The target is a sulfatase-modifying factor enzyme-like domain-containing protein from Planctomycetia.

Target sequence: MGLQSDNRASSTRQRTNEHDGSLLIFIPGGEFTMGSEAYSDERPTHRVQVNSFWIGRTEITNAMYRRFQLETNHRPSDFLNDKLYNGDDQPVVGVDFADASAYCDWAGGRLPTEAEWEYAARGDDGRTYAWGNEEPNHDRAVYGLVYGKGGKAAPVGTTPGDVSPFGVMDMAGNVLEWCADWAAAYDRDSGPPQRNPRGAAQGTHRIMRGGCWVYQANSLRTTARFFTVPHQKVSFGGFRLVVDA

Starting minibinder sequence: MFDPEKVKKRVEKAAEELEEEFSDFDLVLFFERSPDPDTSFIAVVMVENPGGGMVKAFEFKFDPDDVDDFPELIDKVLKDAKESMKFLKKFRKR

The predicted pose of the binder on its target:
């Protein structure tokens, strides 16, 4: 049958999550070098192995978050009434870690771990950005926009160059994305790959990844780490869904 | 009554206090109104690595009609910024 070469044209395995309508990309499990030598909080590089998982092709949108609110009576996002940030296809923003976690539980999944996020963005070839090593431009990422002068997230999935090796979109810029991990320095790599690391058991700050529309090009690197207190809500911070495979 | 210049000066004073405590970072504090004129004002604290490049930002949204709460709002932003700056210093020691 001629479809075996053509099922590779559809080889990015996708499904719709019935709970929230989001599109999920299958990430086959694998091993990669996590981190970089660029900044002290990205050091040291170390080997990680992650199991297979499904990840949202994009961040969660305001339309999806509204379904969650209606079904659960959850509090609205902080920017529900702000016309710059509340478009149906824009990422939901102004949600804290507890909000994002509650959404993901309702949707039948969870937030990505930091390792899952980085693997989904980077694959295993050590690339600097989701698309590879070429310098950012505005076909590749939403970044470098000016706060107070119309800067905002773009609708999800509309930046065609912002595609990871697995077909995951918007992994560079647009909005910062909550991860499940408490932020901690990476341990020294002196042993076998860490399997499905989940971060520190306790902490004061949660990990965010990806950069955002207000940050500059250096923040778009797949290895860039961000963190804030769990109750922080910002106009450039949202999240995406992971579902166990 | 909301006074943007009074708010700006309070934010600038808060920035000076943070810079004294965390002199090994470049702190950028600014106060901007929301781009939508019907919405609240936003204060932003941005933390940069020495030599440029943004590390993180804290954004604080407030309603100008709640002007009596402004000192508490600034104190909250300062507290969160200080906690995050202390956390980042731990990364540098490791």

All structures and binding changes described here are computed predictions, not laboratory measurements.

## Variant 1: F87M+L88M

On the binder's second helix, F87 lies against target A183, H205 and F227, and L88 also rests on F227. Relative to the starting design, which is the first template, F87M+L88M is predicted to leave complex formation about unchanged.

Both methionines keep the same partners, suggesting that this patch accepts more than one hydrophobic shape. Neither swap is kept.

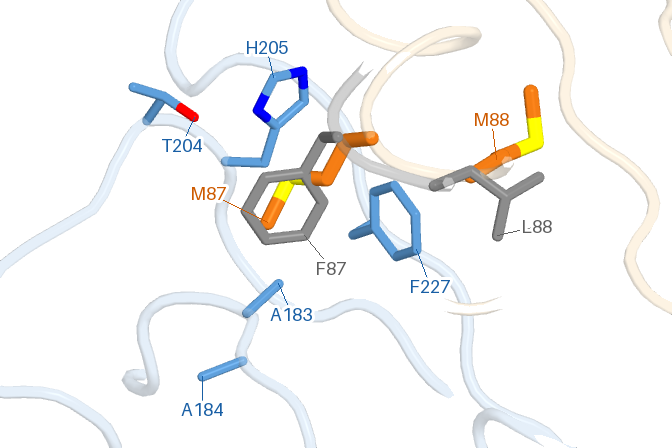
F87M+L88M beside target A183, H205 and F227, with old side chains in gray, new ones in orange and target residues in blue. The close-ups each come from a single predicted structure, whose polar contacts are dashed; the text goes by what most predictions agree on, which may be fewer bonds.

## Variant 2: M54P+K56M

Binder loop residue M54 touches target Y215, while K56, on the third strand, leans on target F227. For M54P+K56M, predicted affinity improves.

P54 now meets target F226, M56 keeps the F227 contact, and binder M46 picks up Y215. Proline may stiffen the loop, and methionine can cover an aromatic ring without bringing a charge, but their contributions cannot be separated. This variant becomes the template.

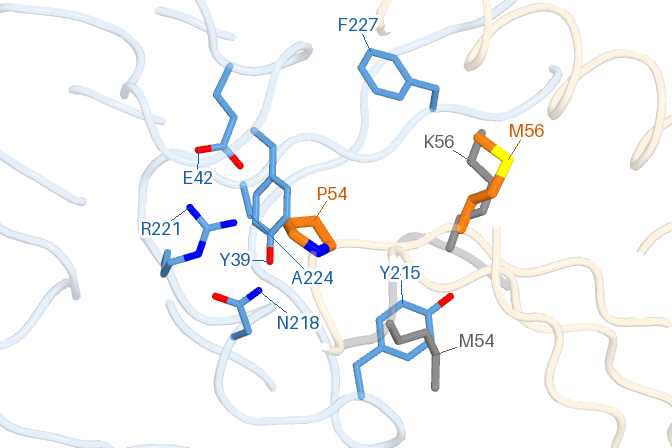
M54P+K56M near target Y215 and F227, with the old binder laid onto the new pose.

## Variant 3: P54H

P54H replaces the loop proline that sits against target F226. Modelled affinity stays about level with the template.

The histidine hydrogen-bonds to target D41 and the backbone of R225. These bonds may only repay the lost packing and the cost of taking polar groups out of water. P54 stays.

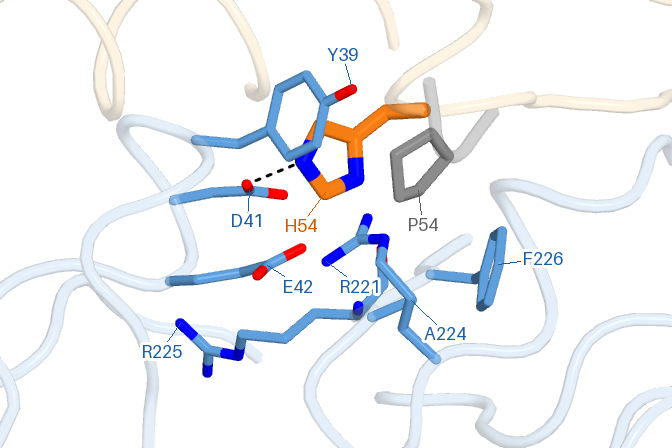
P54H among target D41, R225 and F226.

## Variant 4: G53D

In the same binder loop, G53 only grazes target Y39 and N218. Relative to the template, G53D is predicted to favor complex formation.

The aspartate makes equally faint contact, while binder N49 leaves Y39 and binder K61 loses its hydrogen bond to the target D78 backbone. The contacts do not explain the gain. D53 joins the template.

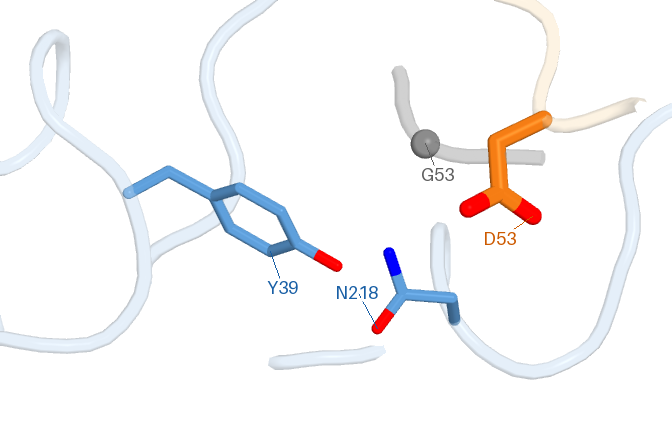
G53D near target Y39 and N218, with the old binder laid onto the new pose.

## Variant 5: P35T+F87L

Binder P35, in another loop, touches target D82, and helical F87 covers target A183, H205 and F227. For P35T+F87L, computed affinity improves.

T35 hydrogen-bonds to target D82 and the K83 backbone, and L87 retains H205 and F227. Binder K61 also regains its bond to target D78. Threonine's hydroxyl plausibly suits this polar target loop better than proline, which cannot donate a hydrogen bond, although leucine may contribute too. Both swaps enter the template.

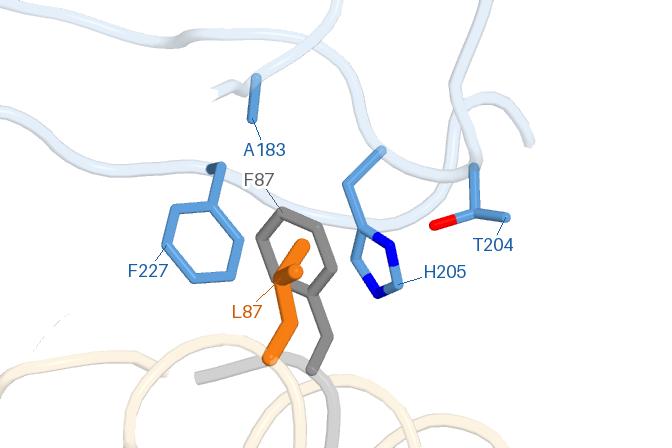
F87L beside target A183, H205 and F227.

## Variant 6: A43H

Binder A43, on the second strand, has no consistent contact with the target. With A43H, predicted affinity falls far below the template's.

Histidine finds no steady partner either, and binder E32, D36 and P54 each lose a contact. The larger side chain may crowd the binder's own fold and disturb the interface indirectly. A43 stays.

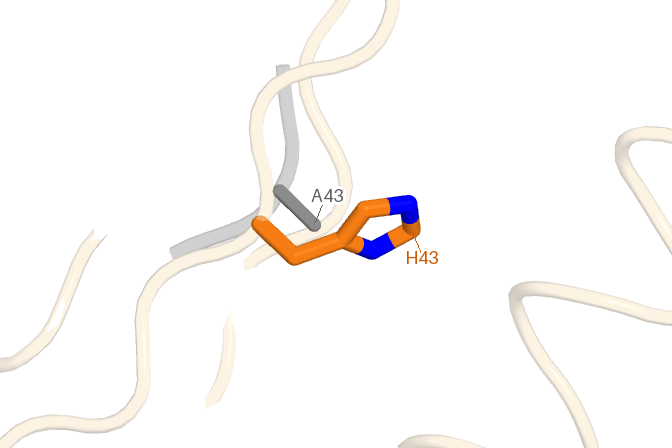
A43H, with no target residue close enough to be drawn.

## Variant 7: F58N

On the binder's third strand, F58 just brushes target T228 and Q232. Relative to the template, F58N is predicted to strongly disfavor complex formation.

Yet N58 hydrogen-bonds to T228 and lies against Q232. The phenyl ring may support the binder's own packing, a role that added polar contacts cannot replace. The swap is dropped.

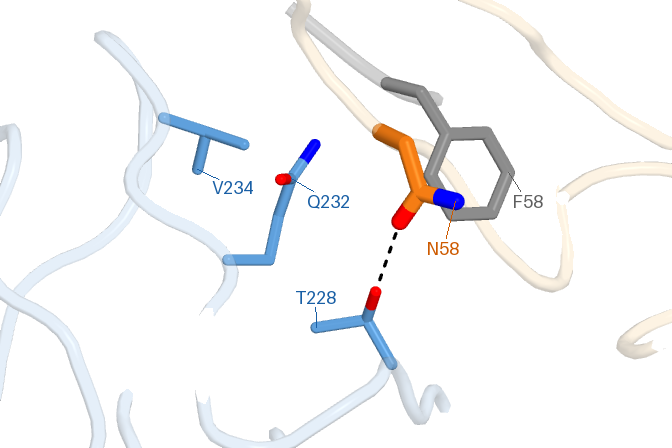
F58N near target T228, Q232 and V234.

## Variant 8: L88R

L88R changes the binder's helical leucine that rests on target F227. For this variant, modelled affinity declines sharply.

Arginine still touches F227 and adds a salt bridge to target D41 and a hydrogen bond to the R225 backbone. Since methionine is tolerated here in variant 1, the likely problem is fitting a long, charged group into a partly buried site. L88 stays.

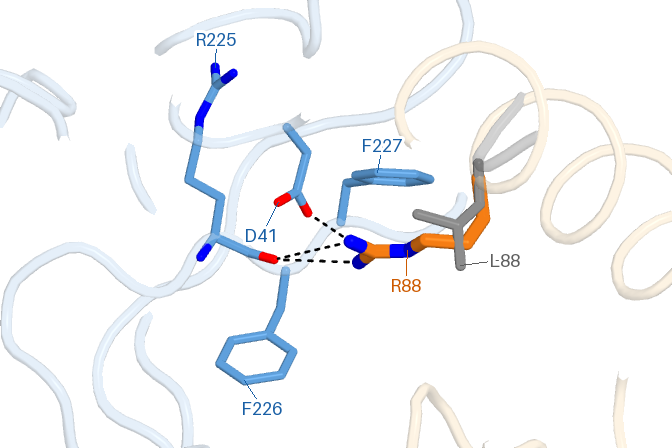
L88R among target D41, R225, F226 and F227.

## Variant 9: F30K+K61M

Binder F30, on the first strand, lies against target Y147. K61, on the third, bonds to the target D78 backbone and touches F79. With F30K+K61M, expected affinity falls relative to the template.

K30 scarcely reaches Y147, and M61 keeps F79 but loses the hydrogen bond. Either the missing aromatic packing or the missing donor could be responsible. Neither swap is kept.

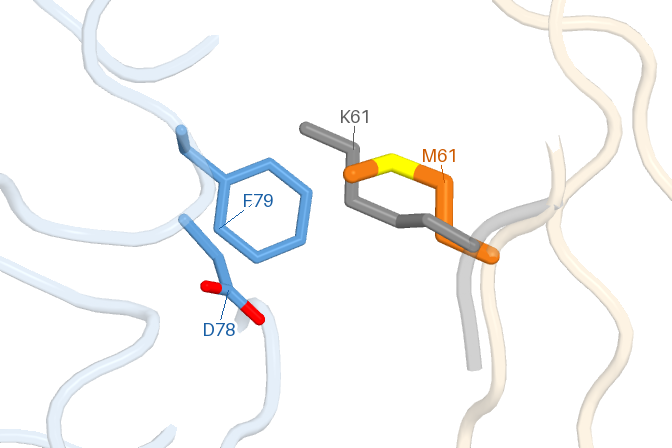
K61M beside target D78 and F79.

## Variant 10: M46A+E59Q

Binder M46, on the second strand, covers target V214 and Y215. E59, on the third, hydrogen-bonds to target Y147 and S235, touches V234 and makes a backbone bond with Q232. M46A+E59Q is predicted to disfavor complex formation by a wide margin.

Q59 preserves those hydrogen bonds, whereas A46 loses steady contact with the target. Lost hydrophobic packing is a plausible cause, though removing the charge at 59 may also matter. The template stands.

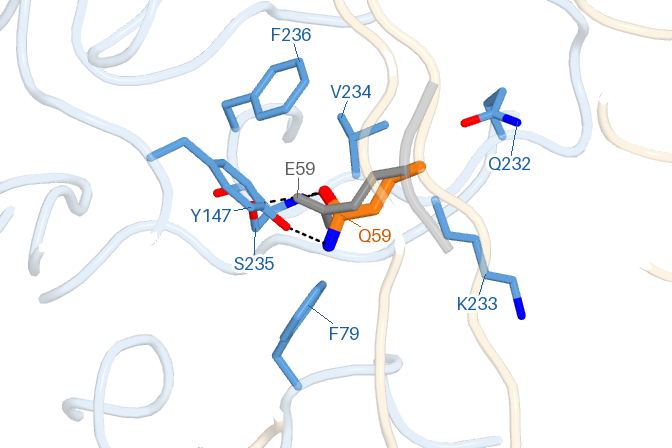
E59Q among target Y147, Q232, V234 and S235.

## Variant 11: F58N+K61M

This pair alters the binder's third strand, where F58 skims target T228 and Q232, and K61 engages target D78 and F79. For F58N+K61M, computed affinity declines steeply.

N58 again bonds to T228, while M61 touches D78 and F79 without a hydrogen bond. F58N alone already carries a large penalty, so little can be learned here about K61M. Both swaps are discarded.

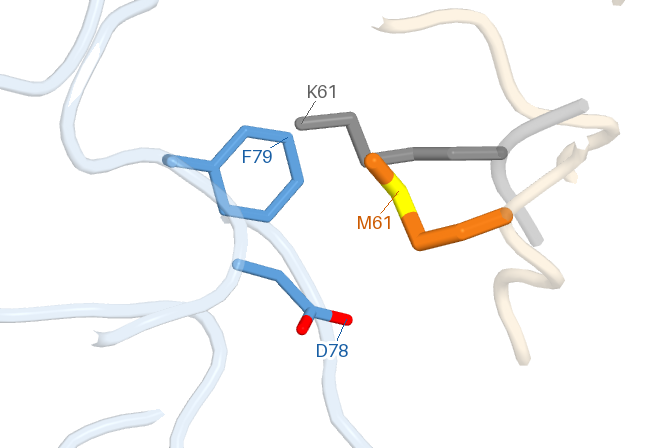
K61M, from the F58N+K61M pair, beside target D78 and F79.

## Variant 12: A57E+F58Q

Binder A57 makes a backbone hydrogen bond with target Y215 and touches F236, while its strand neighbor F58 lightly contacts target T228 and Q232. With A57E+F58Q, predicted affinity falls far below the template's.

E57 hydrogen-bonds to Y215, contacts F236 and adds a backbone bond to T228, and Q58 meets Q232. The result fits a need for a hydrophobic residue at 58, but placing a charge among aromatic rings at 57 could also be costly. Neither swap is kept.

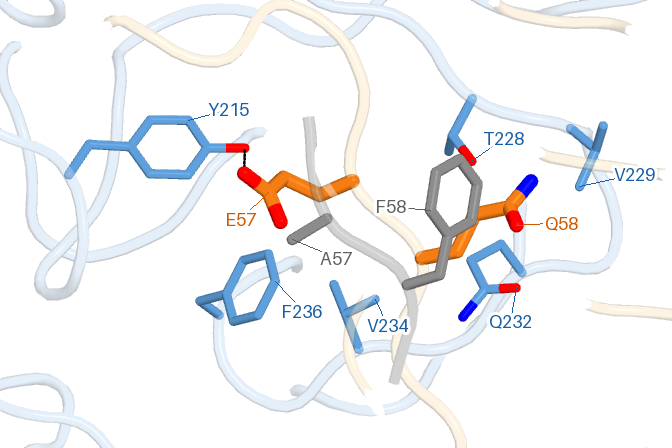
A57E+F58Q near target Y215, T228, Q232 and F236.

## Variant 13: S84T

On the binder's second helix, S84 hydrogen-bonds to target H205. Relative to the template, S84T is predicted to disfavor complex formation.

Threonine keeps the bond and adds packing against target H205 and F227, so the contacts show no obvious defect. Its extra methyl group may crowd the site, or its branching may suit the helix less well. S84 stays.

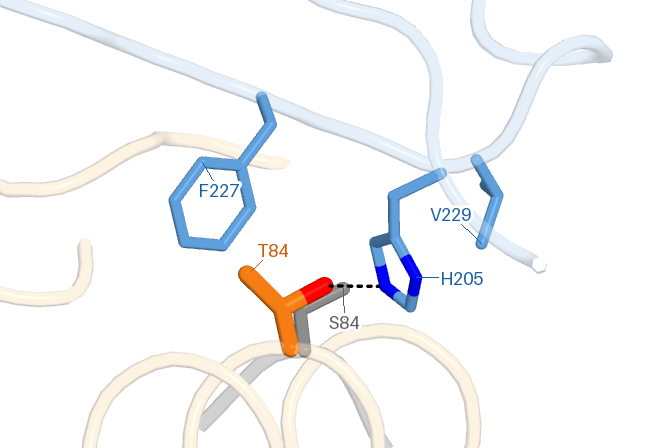
S84T beside target H205, F227 and V229.

## Variant 14: K61M+S84T

Binder K61 bonds to the target D78 backbone and leans on F79, while binder S84 bonds to target H205. For K61M+S84T, modelled affinity declines greatly.

T84 makes the same contacts as it does alone, and M61 retains only packing. The drop is larger than with S84T alone, suggesting that lysine's hydrogen bond or charge is useful. The template is unchanged.

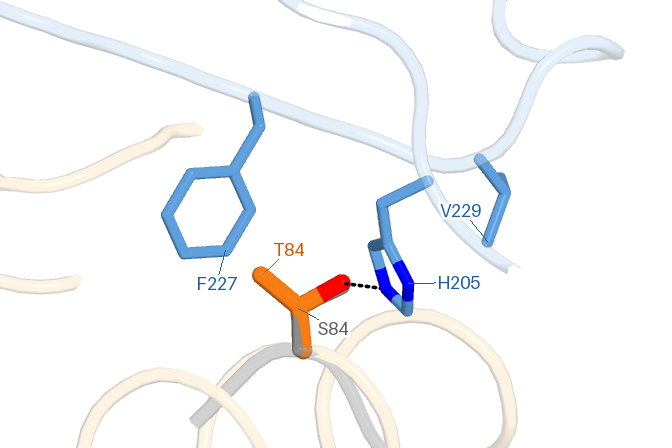
S84T, from the K61M+S84T pair, beside target H205, F227 and V229.

## Variant 15: S34T+F58N

Binder loop residue S34 hydrogen-bonds to target D82, and strand residue F58 grazes target T228 and Q232. With S34T+F58N, expected affinity falls relative to the template.

T34 loses the bond and hardly reaches D82, while N58 again engages T228 and Q232. Losing the phenyl ring probably contributes, but the contacts do not explain why the drop is milder than with F58N alone. Neither swap is kept.

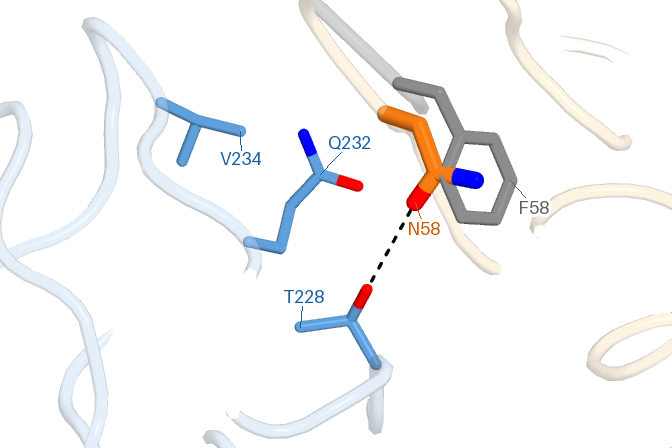
F58N, from the S34T+F58N pair, near target T228, Q232 and V234.

## The resulting design

The best design is variant 5, which carries P35T+G53D+M54P+K56M+F87L relative to the start. It is predicted to bind far better than the starting design, and its interface is modelled with confidence.

Final sequence: MFDPEKVKKRVEKAAEELEEEFSDFDLVLFFERSTDPDTSFIAVVMVENPGGDPVMAFEFKFDPDDVDDFPELIDKVLKDAKESMKLLKKFRKR

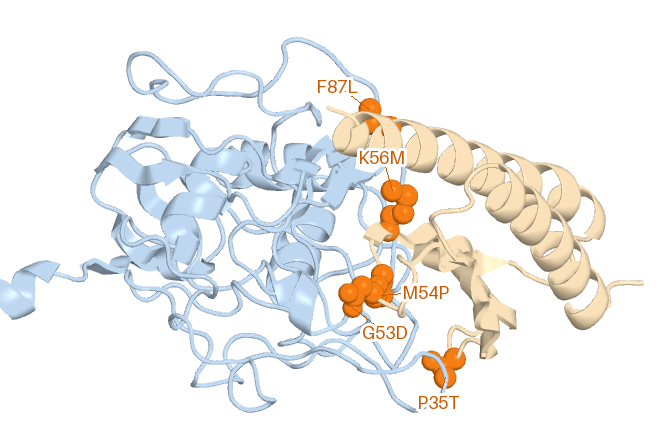
The final complex, with the target in pale blue, the binder in pale orange and side chains that differ from the start as orange spheres.

## What the target wants

The predictions favor a binder whose third strand is held by hydrogen bonds, from A57 to target Y215, from E59 to target Y147, Q232 and S235, and from K61 to the target D78 backbone. Around this strand they favor hydrophobic cover for the target's aromatic rings. Binder F30 and V44 lie on target Y147, M46 and P54 on target Y215, and M56, L87, L88 and F91 on target F227. Position 87 appears to accept several nonpolar shapes.

Small hydroxyl side chains suit the polar sites, with binder S34 and T35 at target D82, and serine preferred over threonine at binder position 84, facing target H205. Aspartate is favored over glycine at binder position 53, for no evident reason.

The predictions argue against arginine at binder position 88, histidine at 43 and polar replacements for F58. Paired swaps also caution against giving up F30, M46 or K61, though with less certainty. Extra hydrogen bonds or a salt bridge do not ensure better predicted binding, and residues that hardly meet the target can still be worth preserving.